# Redesigning a minibinder for a fungal lectin domain

The target was a jacalin-type lectin domain-containing protein from the fungus Ceratobasidium sp. AG-Ba. The site on it was made mostly of loops, together with a short helical stretch and parts of the strands.

Target sequence: MPQFGNTKVRLSAPIGGNRREDLMGTGYDDLDTYGHIIKFDHPITKLEIYHGALVDGIRVTYNTRNGPIEVMHGAQAHDYAPYVVELRGTEYIDRITGVWGRSMYDGQGDQVHEITFKIHDSNTGLDRHTQTMGNGSWMVPETRQDFLVTGKLAGFAGQADNQLGHVGLNMIQFYTEMS

The binder was a helical miniprotein of 73 residues that faced the site with its second and third helices.

Starting binder sequence: MLDILEEIGLDDEEMEKLDRSLSHFRRHVKYQRKKKGLDEDSEELSEEERELLEKGLRSFVEEVLRKRRERER

In silico complex, binder last:
């Protein structure tokens, strides 16, 4: 179980993936790279989600002792603006839901087709939800799998290709804080 | 398939989801053509590409109609 100072984190099972080797993209692990400088009382300040028929890519802004650090995973869909999630200092994401399965486009593996974040405000006790990003109607229905990750989101890992725009976000994993 | 989309009359939210999905389809086609050494910008879709588009549009129409029926219950 990874630990950064007094903060213990858990990595979720992979969501998506299981594609041909030439479509896997490149592995990344944001806590392996940045976890030693992340301020875990408020680790993420902003997400920008690029989505169409799939969840194409995610830009995350980490709150670190060296200032904000933006990290981009996957592809930017230049035809439309990303969906922007800004987290106030008392807010954090505490639940992630979505669907994954085989895309009708290439049929060569599982991809993330929908994602929704629940945001909790510790000051007010109120929750809010993002819209559902992506479009599950372009997934092969028989392959549909729902996913649920609970806990305070602390970072991302996965496999992505940010150079071509078509491989996109191949597989994603979520780090959540253990209590 | 276009005449079916016009007949059901998509609202703004449904249209935005379709537009985003079609943009993704165009990127996918370009990527696959590039890997095969084909002309990425050819306007005419191959038989395989047309089948993929039609399958996706049919699935989208079915989902739109299903959601509308659920709202009316």
């Amino acid at each position: 179980m990874p630990q950064f100072g007094n903060t213990k984190v858990r990595l979720s099972a992979p969501i998506g993936g299981n594609r041909r080797e030439d479509l896997m993209g490149t592995g990344y692990d944001d806590l392996d790279t940045y976890g030693h400088i992340i301020k875990f009382d408020h680790p993420i300040t902003k997400l920008e989600i690029y989505h169409g028929a799939l969840v194409d890519g995610i830009r995350v802004t980490y709150n670190t002792r060296n200032g904000p650090i933006e990290v981009m995973h996957g592809a930017q869909a230049h035809d439309y603006a990303p969906y922007v999630v800004e987290l106030r200092g008392t807010e954090y994401i505490d639940r992630i839901t979505g669907v994954w399965g085989r895309s009708m486009y290439d049929g060569q593996g599982d991809q993330v087709h929908e994602i929704t974040f629940k945001i909790h405000d510790s000051n007010t006790g109120l929750d809010r939800h993002t819209q559902t990003m992506g479009n599950g109607s372009w997934m092969v229905p028989e392959t549909r799998q729902d996913f649920l990750v609970t806990g305070k989101l602390a970072g991302f890992a996965g496999q992505a290709d940010n150079q071509l725009g078509h491989v996109g976000l191949n597989m994603i994993q979520f780090y959540t804080e253990m209590s | 398939m276009l005449d079916i989309l016009e007949e059901i009359g998509l609202d703004d939210e449904e249209m935005e989801k379709l537009d985003r999905s079609l943009s993704h389809f165009r990127r996918h086609v370009k990527y696959q053509r590039k890997k095969k050494g084909l002309d990425e910008d050819s306007e005419e879709l191959s038989e395989e590409e047309r089948e993929l588009l039609e399958k996706g549009l049919r699935s989208f129409v079915e989902e739109v109609l299903r959601k509308r029926r659920e709202r009316e219950r």

All structures and outcomes here were computed rather than measured, so every statement about binding is a prediction. A script chose the mutations, and each new design was built on and compared with the working design, the best one up to that point.

1. The first design combined Y31I and K55Q. The binder's Tyr31, on helix 2, rested against the target's Leu164 and His166, while Lys55, on helix 3, leaned on the target's Met104. Predicted affinity was essentially unchanged, and the starting binder remained the working design. Ile31 touched the target's Gly165 instead, and Gln55 stayed against Met104. Neither the aromatic ring nor the positive charge seemed essential.

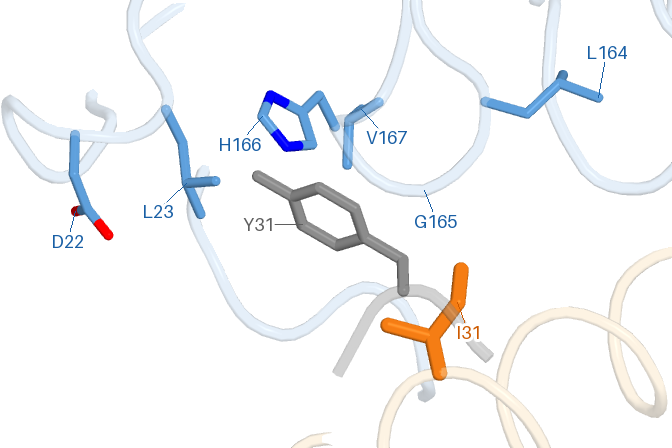
Y31I near the target's Leu164, Gly165 and His166, with the old side chain in gray, the new one in orange and target residues in blue. The close-ups each come from a single predicted structure, whose polar contacts are dashed; the text follows the consensus of the predictions, so the two can differ.

2. S21I and H24F both changed helix 2. Ser21 hydrogen-bonded to the target's Asn135 and Trp138 and touched Ala53. His24 bonded to the backbone of Ala53 and lay against Leu54 and Tyr105. The pair was predicted to weaken binding and was dropped. The binder could no longer be placed reliably on the target. Both new side chains were larger and unable to hydrogen-bond, so crowding or lost polar contacts could have been responsible.

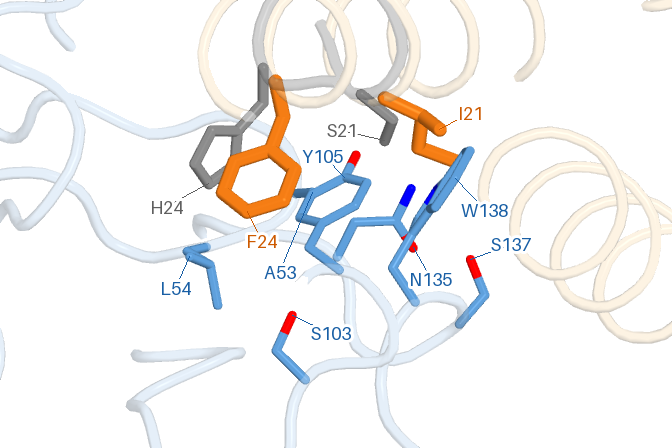
H24F and S21I, laid onto the earlier design's pose, beside the target's Ala53, Tyr105, Asn135 and Trp138.

3. S21F and S59F put rings in place of two serines. Ser21 had its bonds to Asn135 and Trp138, and Ser59, on helix 3, bonded to the backbone of the target's Ser137. These mutations were expected to hurt and were not kept. Again the model gave no trustworthy arrangement of the complex. A serine hydroxyl can fit where a phenyl ring cannot, and at least one of these spots probably lacked the room.

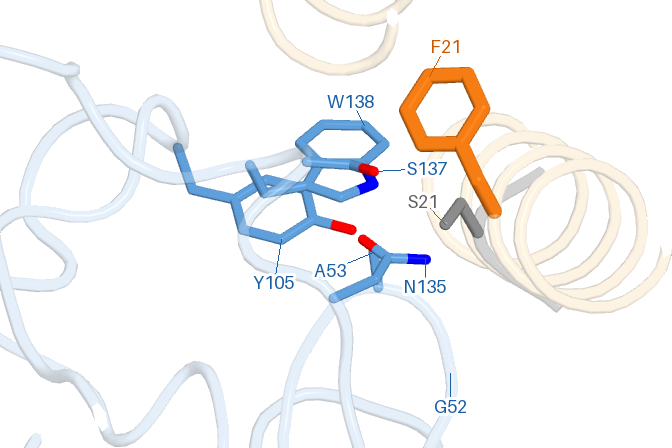
S21F among the target's Ala53, Tyr105, Asn135 and Trp138.

4. Next came V29T and S59N. Val29, on helix 2, had no lasting contact with the target, while Ser59 sat against Ser137 and bonded to its backbone. Predicted affinity increased, and this became the working design. Thr29 also stayed clear of the target, and Asn59 made the same contacts as the serine. The amide may have met the backbone at a better angle, but the contacts did not explain the gain or show which mutation supplied it.

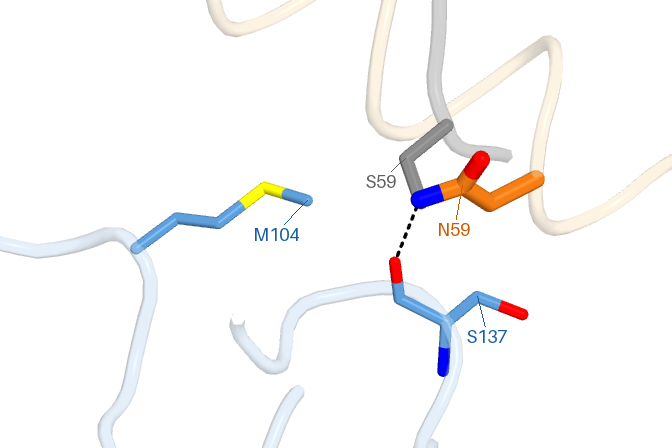
S59N next to the target's Met104 and Ser137.

5. This design carried K17Q, H24A and G56F. Lys17, on helix 2, only grazed the target around Gly134 and Asn135. His24 lay against Ala53, Leu54 and Tyr105, and Gly56, on helix 3, hardly reached Ser137 and Trp138. The trio was predicted to stabilize the complex, and all three were carried forward. Gln17 bonded to the backbone of Gly134, Ala24 kept a contact with Ala53, and Phe56 packed against Ser137 and Trp138. Elsewhere, the binder's Glu13, Leu52 and Phe60 picked up contacts with Gln131, Trp138 and Asn135, respectively, while Ser21 left Ala53. Filling the space beside the tryptophan while trimming position 24 plausibly let the helices settle more snugly, though no single mutation could be credited.

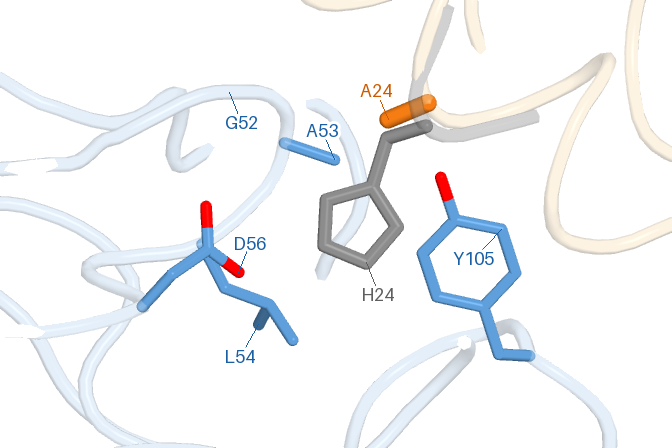
H24A beside the target's Ala53, Leu54 and Tyr105.

6. E7K fell on helix 1, K36R on helix 2 and R73Q at the binder's tail. None of the original residues touched the target consistently. The change was predicted to leave binding about where it was, so design 5 stayed in place. The replacements made no steady contacts either, which suggested that these positions away from the interface tolerated substitution.

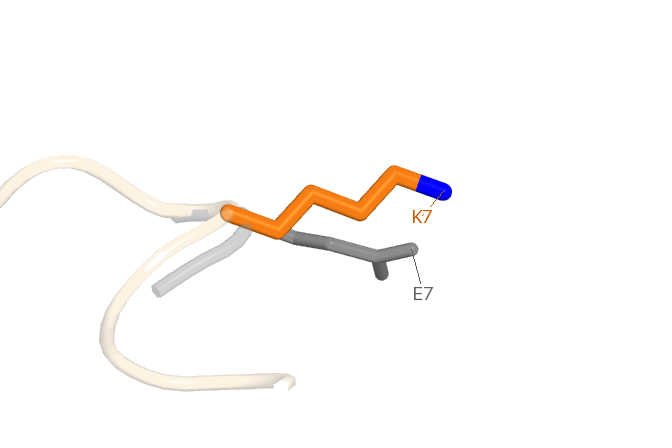
E7K, with no target residue close enough to be drawn.

7. R20L was paired with N59S. Arg20, on helix 2, hydrogen-bonded to the backbone of the target's His51 and Ala81 and lay along His51, Gly52 and Tyr80. Asn59 bonded to the backbone of Ser137. Predicted affinity decreased sharply, and the design was discarded. No dependable binding pose emerged. Since serine at 59 had been compatible with the starting complex, suspicion fell mainly on R20L: leucine has neither the reach nor the hydrogen-bond donors of arginine.

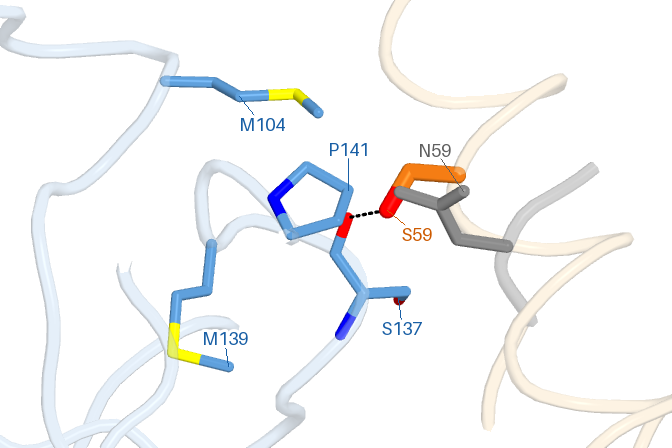
N59S near the target's Met104, Ser137 and Pro141.

8. E16D, Y31I and E63N were made together. Glu16, on helix 2, just brushed the target's Gln131, Tyr31 touched His166, and Glu63, on helix 3, made only faint contact with Ser137. The set was expected to help, and it became the new working design. Asp16 hydrogen-bonded to Gln131 and Asn63 to Ser137, while Ile31 had no steady partner. The shorter polar side chains seemed the likely contributors, as Y31I had been part of the neutral first design. Removing a negative charge near the target's Glu114 may also have mattered.

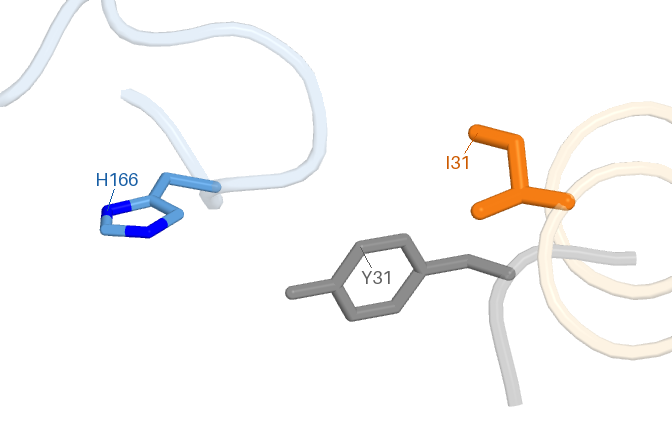
Y31I next to the target's His166.

9. Q17T and D19F altered nearby positions on helix 2. Gln17 bonded to the backbone of Gly134, whereas Asp19 had no regular contact with the target. This design was predicted to destabilize the complex and was set aside. Thr17 touched Asn135 but lacked the backbone bond, Phe19 found nothing to pack against, and the binder's Phe60 lost contact with Asn135. Threonine may have been too short to reach Gly134, and the new ring offered nothing in return.

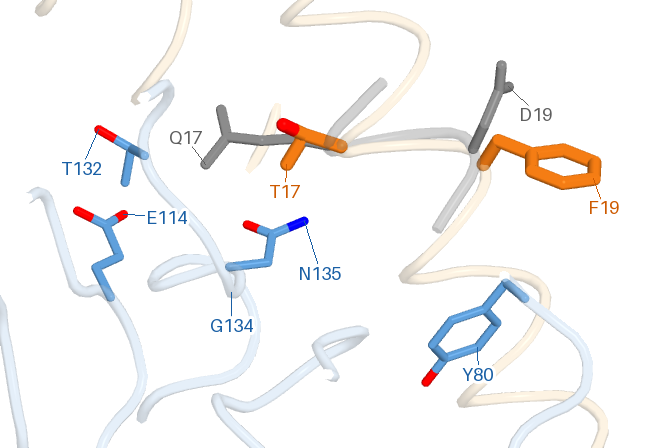
Q17T and D19F, with the target's Tyr80, Gly134 and Asn135.

10. The next mutations were Q17K, S21G and K55Q. Gln17 held the Gly134 backbone, Ser21 bonded to Asn135 and Trp138, and Lys55 rested on Met104. Predicted affinity decreased, so design 8 was retained. Lys17 bonded to the backbone of Thr132 and Gly134, and Gln55 still met Met104, but Gly21 kept only a backbone bond to Trp138. Asp16 also lost Gln131, and the binder's Phe56 and Phe60 moved off Asn135. Losing the serine hydroxyl was a plausible cause, especially as glycine tends to loosen helices, although Lys17 could have shared the blame.

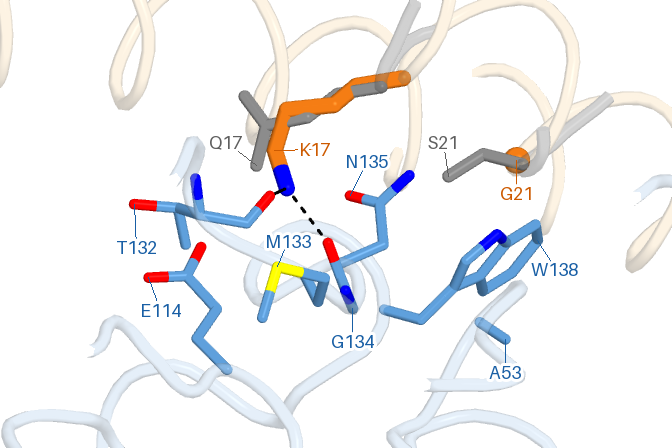
Q17K and S21G near the target's Thr132, Gly134, Asn135 and Trp138.

11. R20K and A24R moved the arginine one turn along helix 2. Arg20 bonded to His51 and the Ala81 backbone, while Ala24 sat against Ala53 and made a backbone bond to Tyr105. The swap was expected to hurt badly and was rejected. The model could not settle on a position for the binder. Lysine kept the charge but lacked the flat, multi-donor head of arginine, and Arg24 may have crowded the Ala53 loop. Either could have been enough.

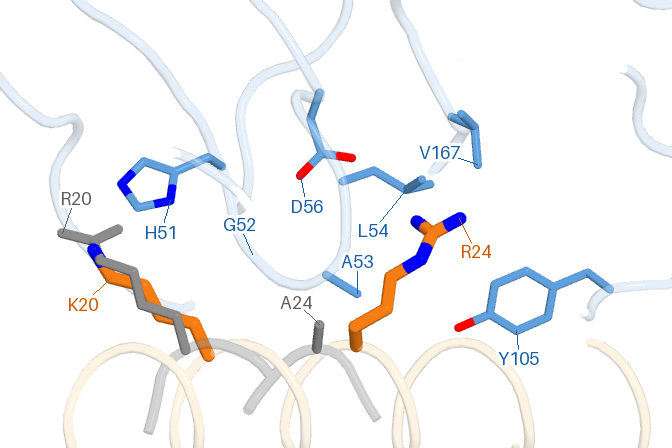
R20K and A24R among the target's His51, Gly52, Ala53, Asp56 and Tyr105.

12. Q17M, A24K and N59I followed. Gln17 and Asn59 bonded to the target's backbone at Gly134 and Ser137, respectively, and Ala24 touched Ala53. The combination was predicted to weaken binding greatly, leaving the working design as it was. Met17 touched Asn135, Ile59 packed against Met104, Ser137 and Pro141, and Lys24 formed a salt bridge with the target's Asp56. However, the backbone bonds from positions 17 and 59 were gone. The added packing and charge pairing apparently could not make up for them, or for the extra bulk at 24.

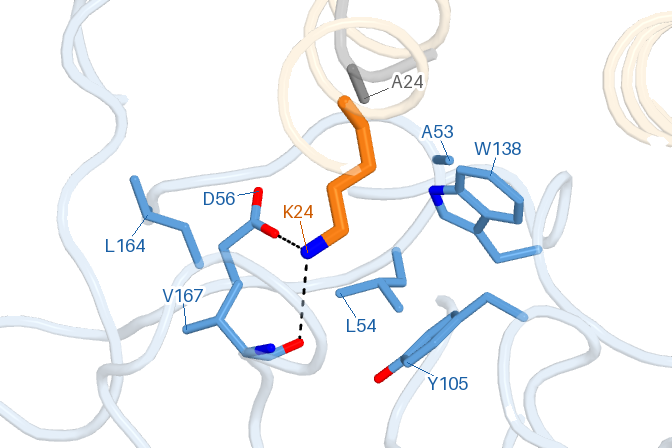
A24K beside the target's Ala53, Asp56 and Tyr105.

13. E13D shortened a side chain on helix 2, and N63Q lengthened one on helix 3. Glu13 lay against Gln131, and Asn63 bonded to Ser137. Predicted affinity held roughly steady, and the mutations were not adopted. Asp13 and Gln63 each kept the same partner, so exact length seemed unimportant here. A salt bridge between the binder's Lys67 and the target's Glu114 disappeared at no apparent cost.

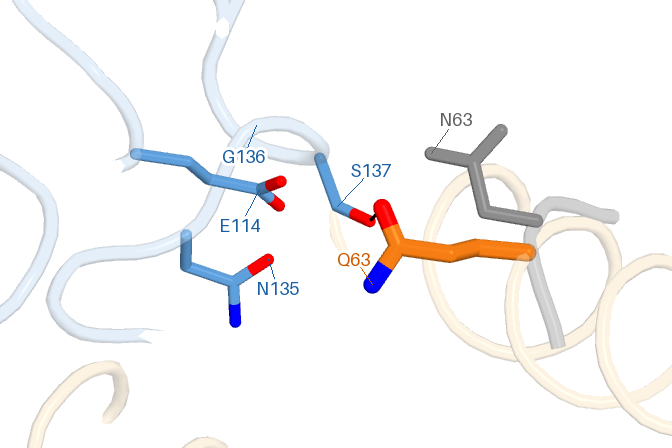
N63Q near the target's Glu114, Asn135 and Ser137.

14. F56Y, F60Y and N63K all lay on helix 3. Both phenylalanines touched Asn135 and Ser137, with Phe56 also against Trp138, and Asn63 bonded to Ser137. These changes were predicted to destabilize the complex and were abandoned. The tyrosines preserved the packing, and Tyr56 added a hydrogen bond to Asn135. Lys63 gave up Ser137 for a salt bridge with Glu114, which Lys67 lost. One salt bridge thus merely replaced another, and the missing Ser137 bond or the cost of burying hydroxyls may have tipped the balance.

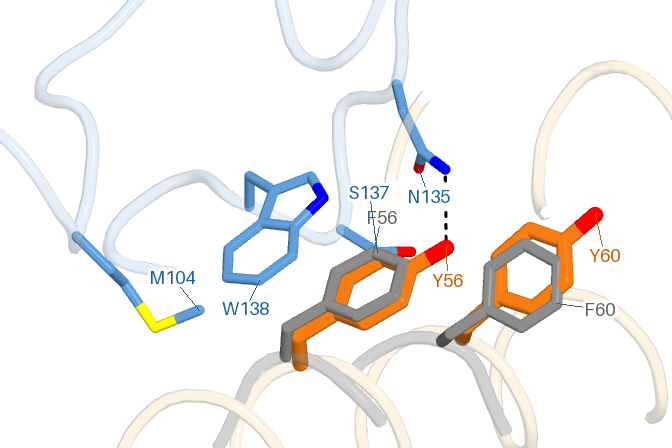
F56Y and F60Y by the target's Asn135, Ser137 and Trp138.

15. S23A came with F60Q. Ser23, on helix 2, only skimmed the target's Asp79 and Tyr80, while Phe60 lay against Asn135 and Ser137. The pair was predicted to strengthen binding and was kept. Ala23 packed against Tyr80, and Gln60 hydrogen-bonded to Asn135 and Ser137, although Phe56 no longer touched Asn135. An amide probably suited this polar patch better than a ring, and alanine favors helices, but the two effects were not separated.

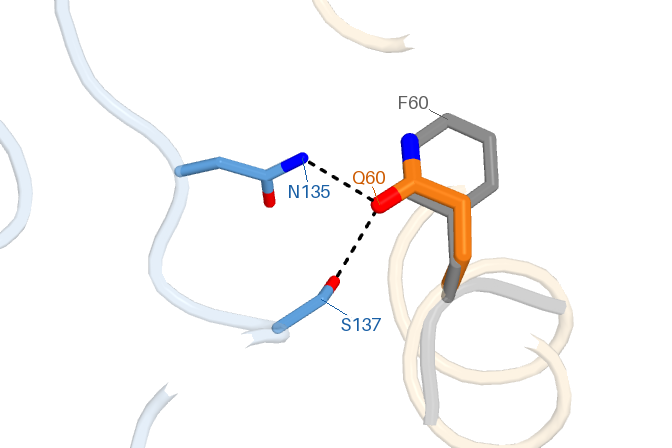
F60Q next to the target's Asn135 and Ser137.

Design 15 was the best overall, with a confidently modelled interface and a predicted affinity far above that of the starting binder. It carried E16D, K17Q, S23A, H24A, V29T, Y31I, G56F, S59N, F60Q and E63N.

Final binder sequence: MLDILEEIGLDDEEMDQLDRSLAAFRRHTKIQRKKKGLDEDSEELSEEERELLEKFLRNQVENVLRKRRERER

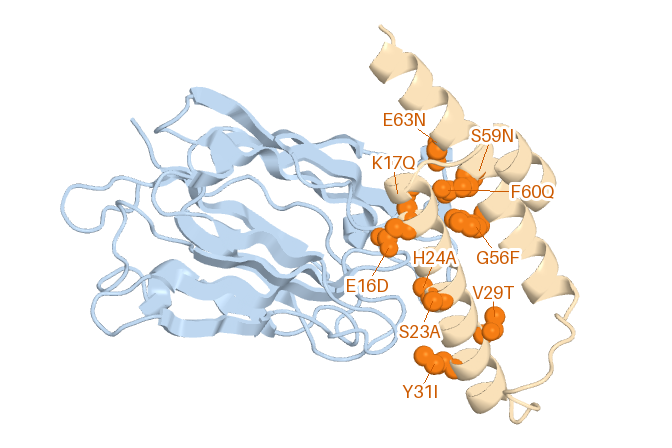
The whole final complex, with the target in pale blue, the binder in pale orange and the side chains that differ from the start as orange spheres.

For this target, the predictions favored hydrogen bonds arranged around a compact hydrophobic patch. On the binder's helix 2, that meant arginine at 20 to engage the target's His51 and Ala81 backbone, serine at 21 for Asn135 and Trp138, glutamine at 17 for Gly134, and aspartate at 16 for Gln131. Alanines at 23 and 24 fitted against Tyr80 and Ala53. On helix 3, amides at 59, 60 and 63 suited the polar surface around Ser137. The binder's Phe25, Leu52 and Phe56 covered the target's Trp138, with Leu52 also reaching Met104 and Tyr105.

The predictions argued against replacing Arg20 or Ser21, putting long charged side chains or a phenyl ring at 24, and using hydrophobic residues at 17 or 59. New salt bridges did not rescue designs that gave up hydrogen bonds. Because mutations always came in groups, these preferences remained inferences, still to be tested one at a time.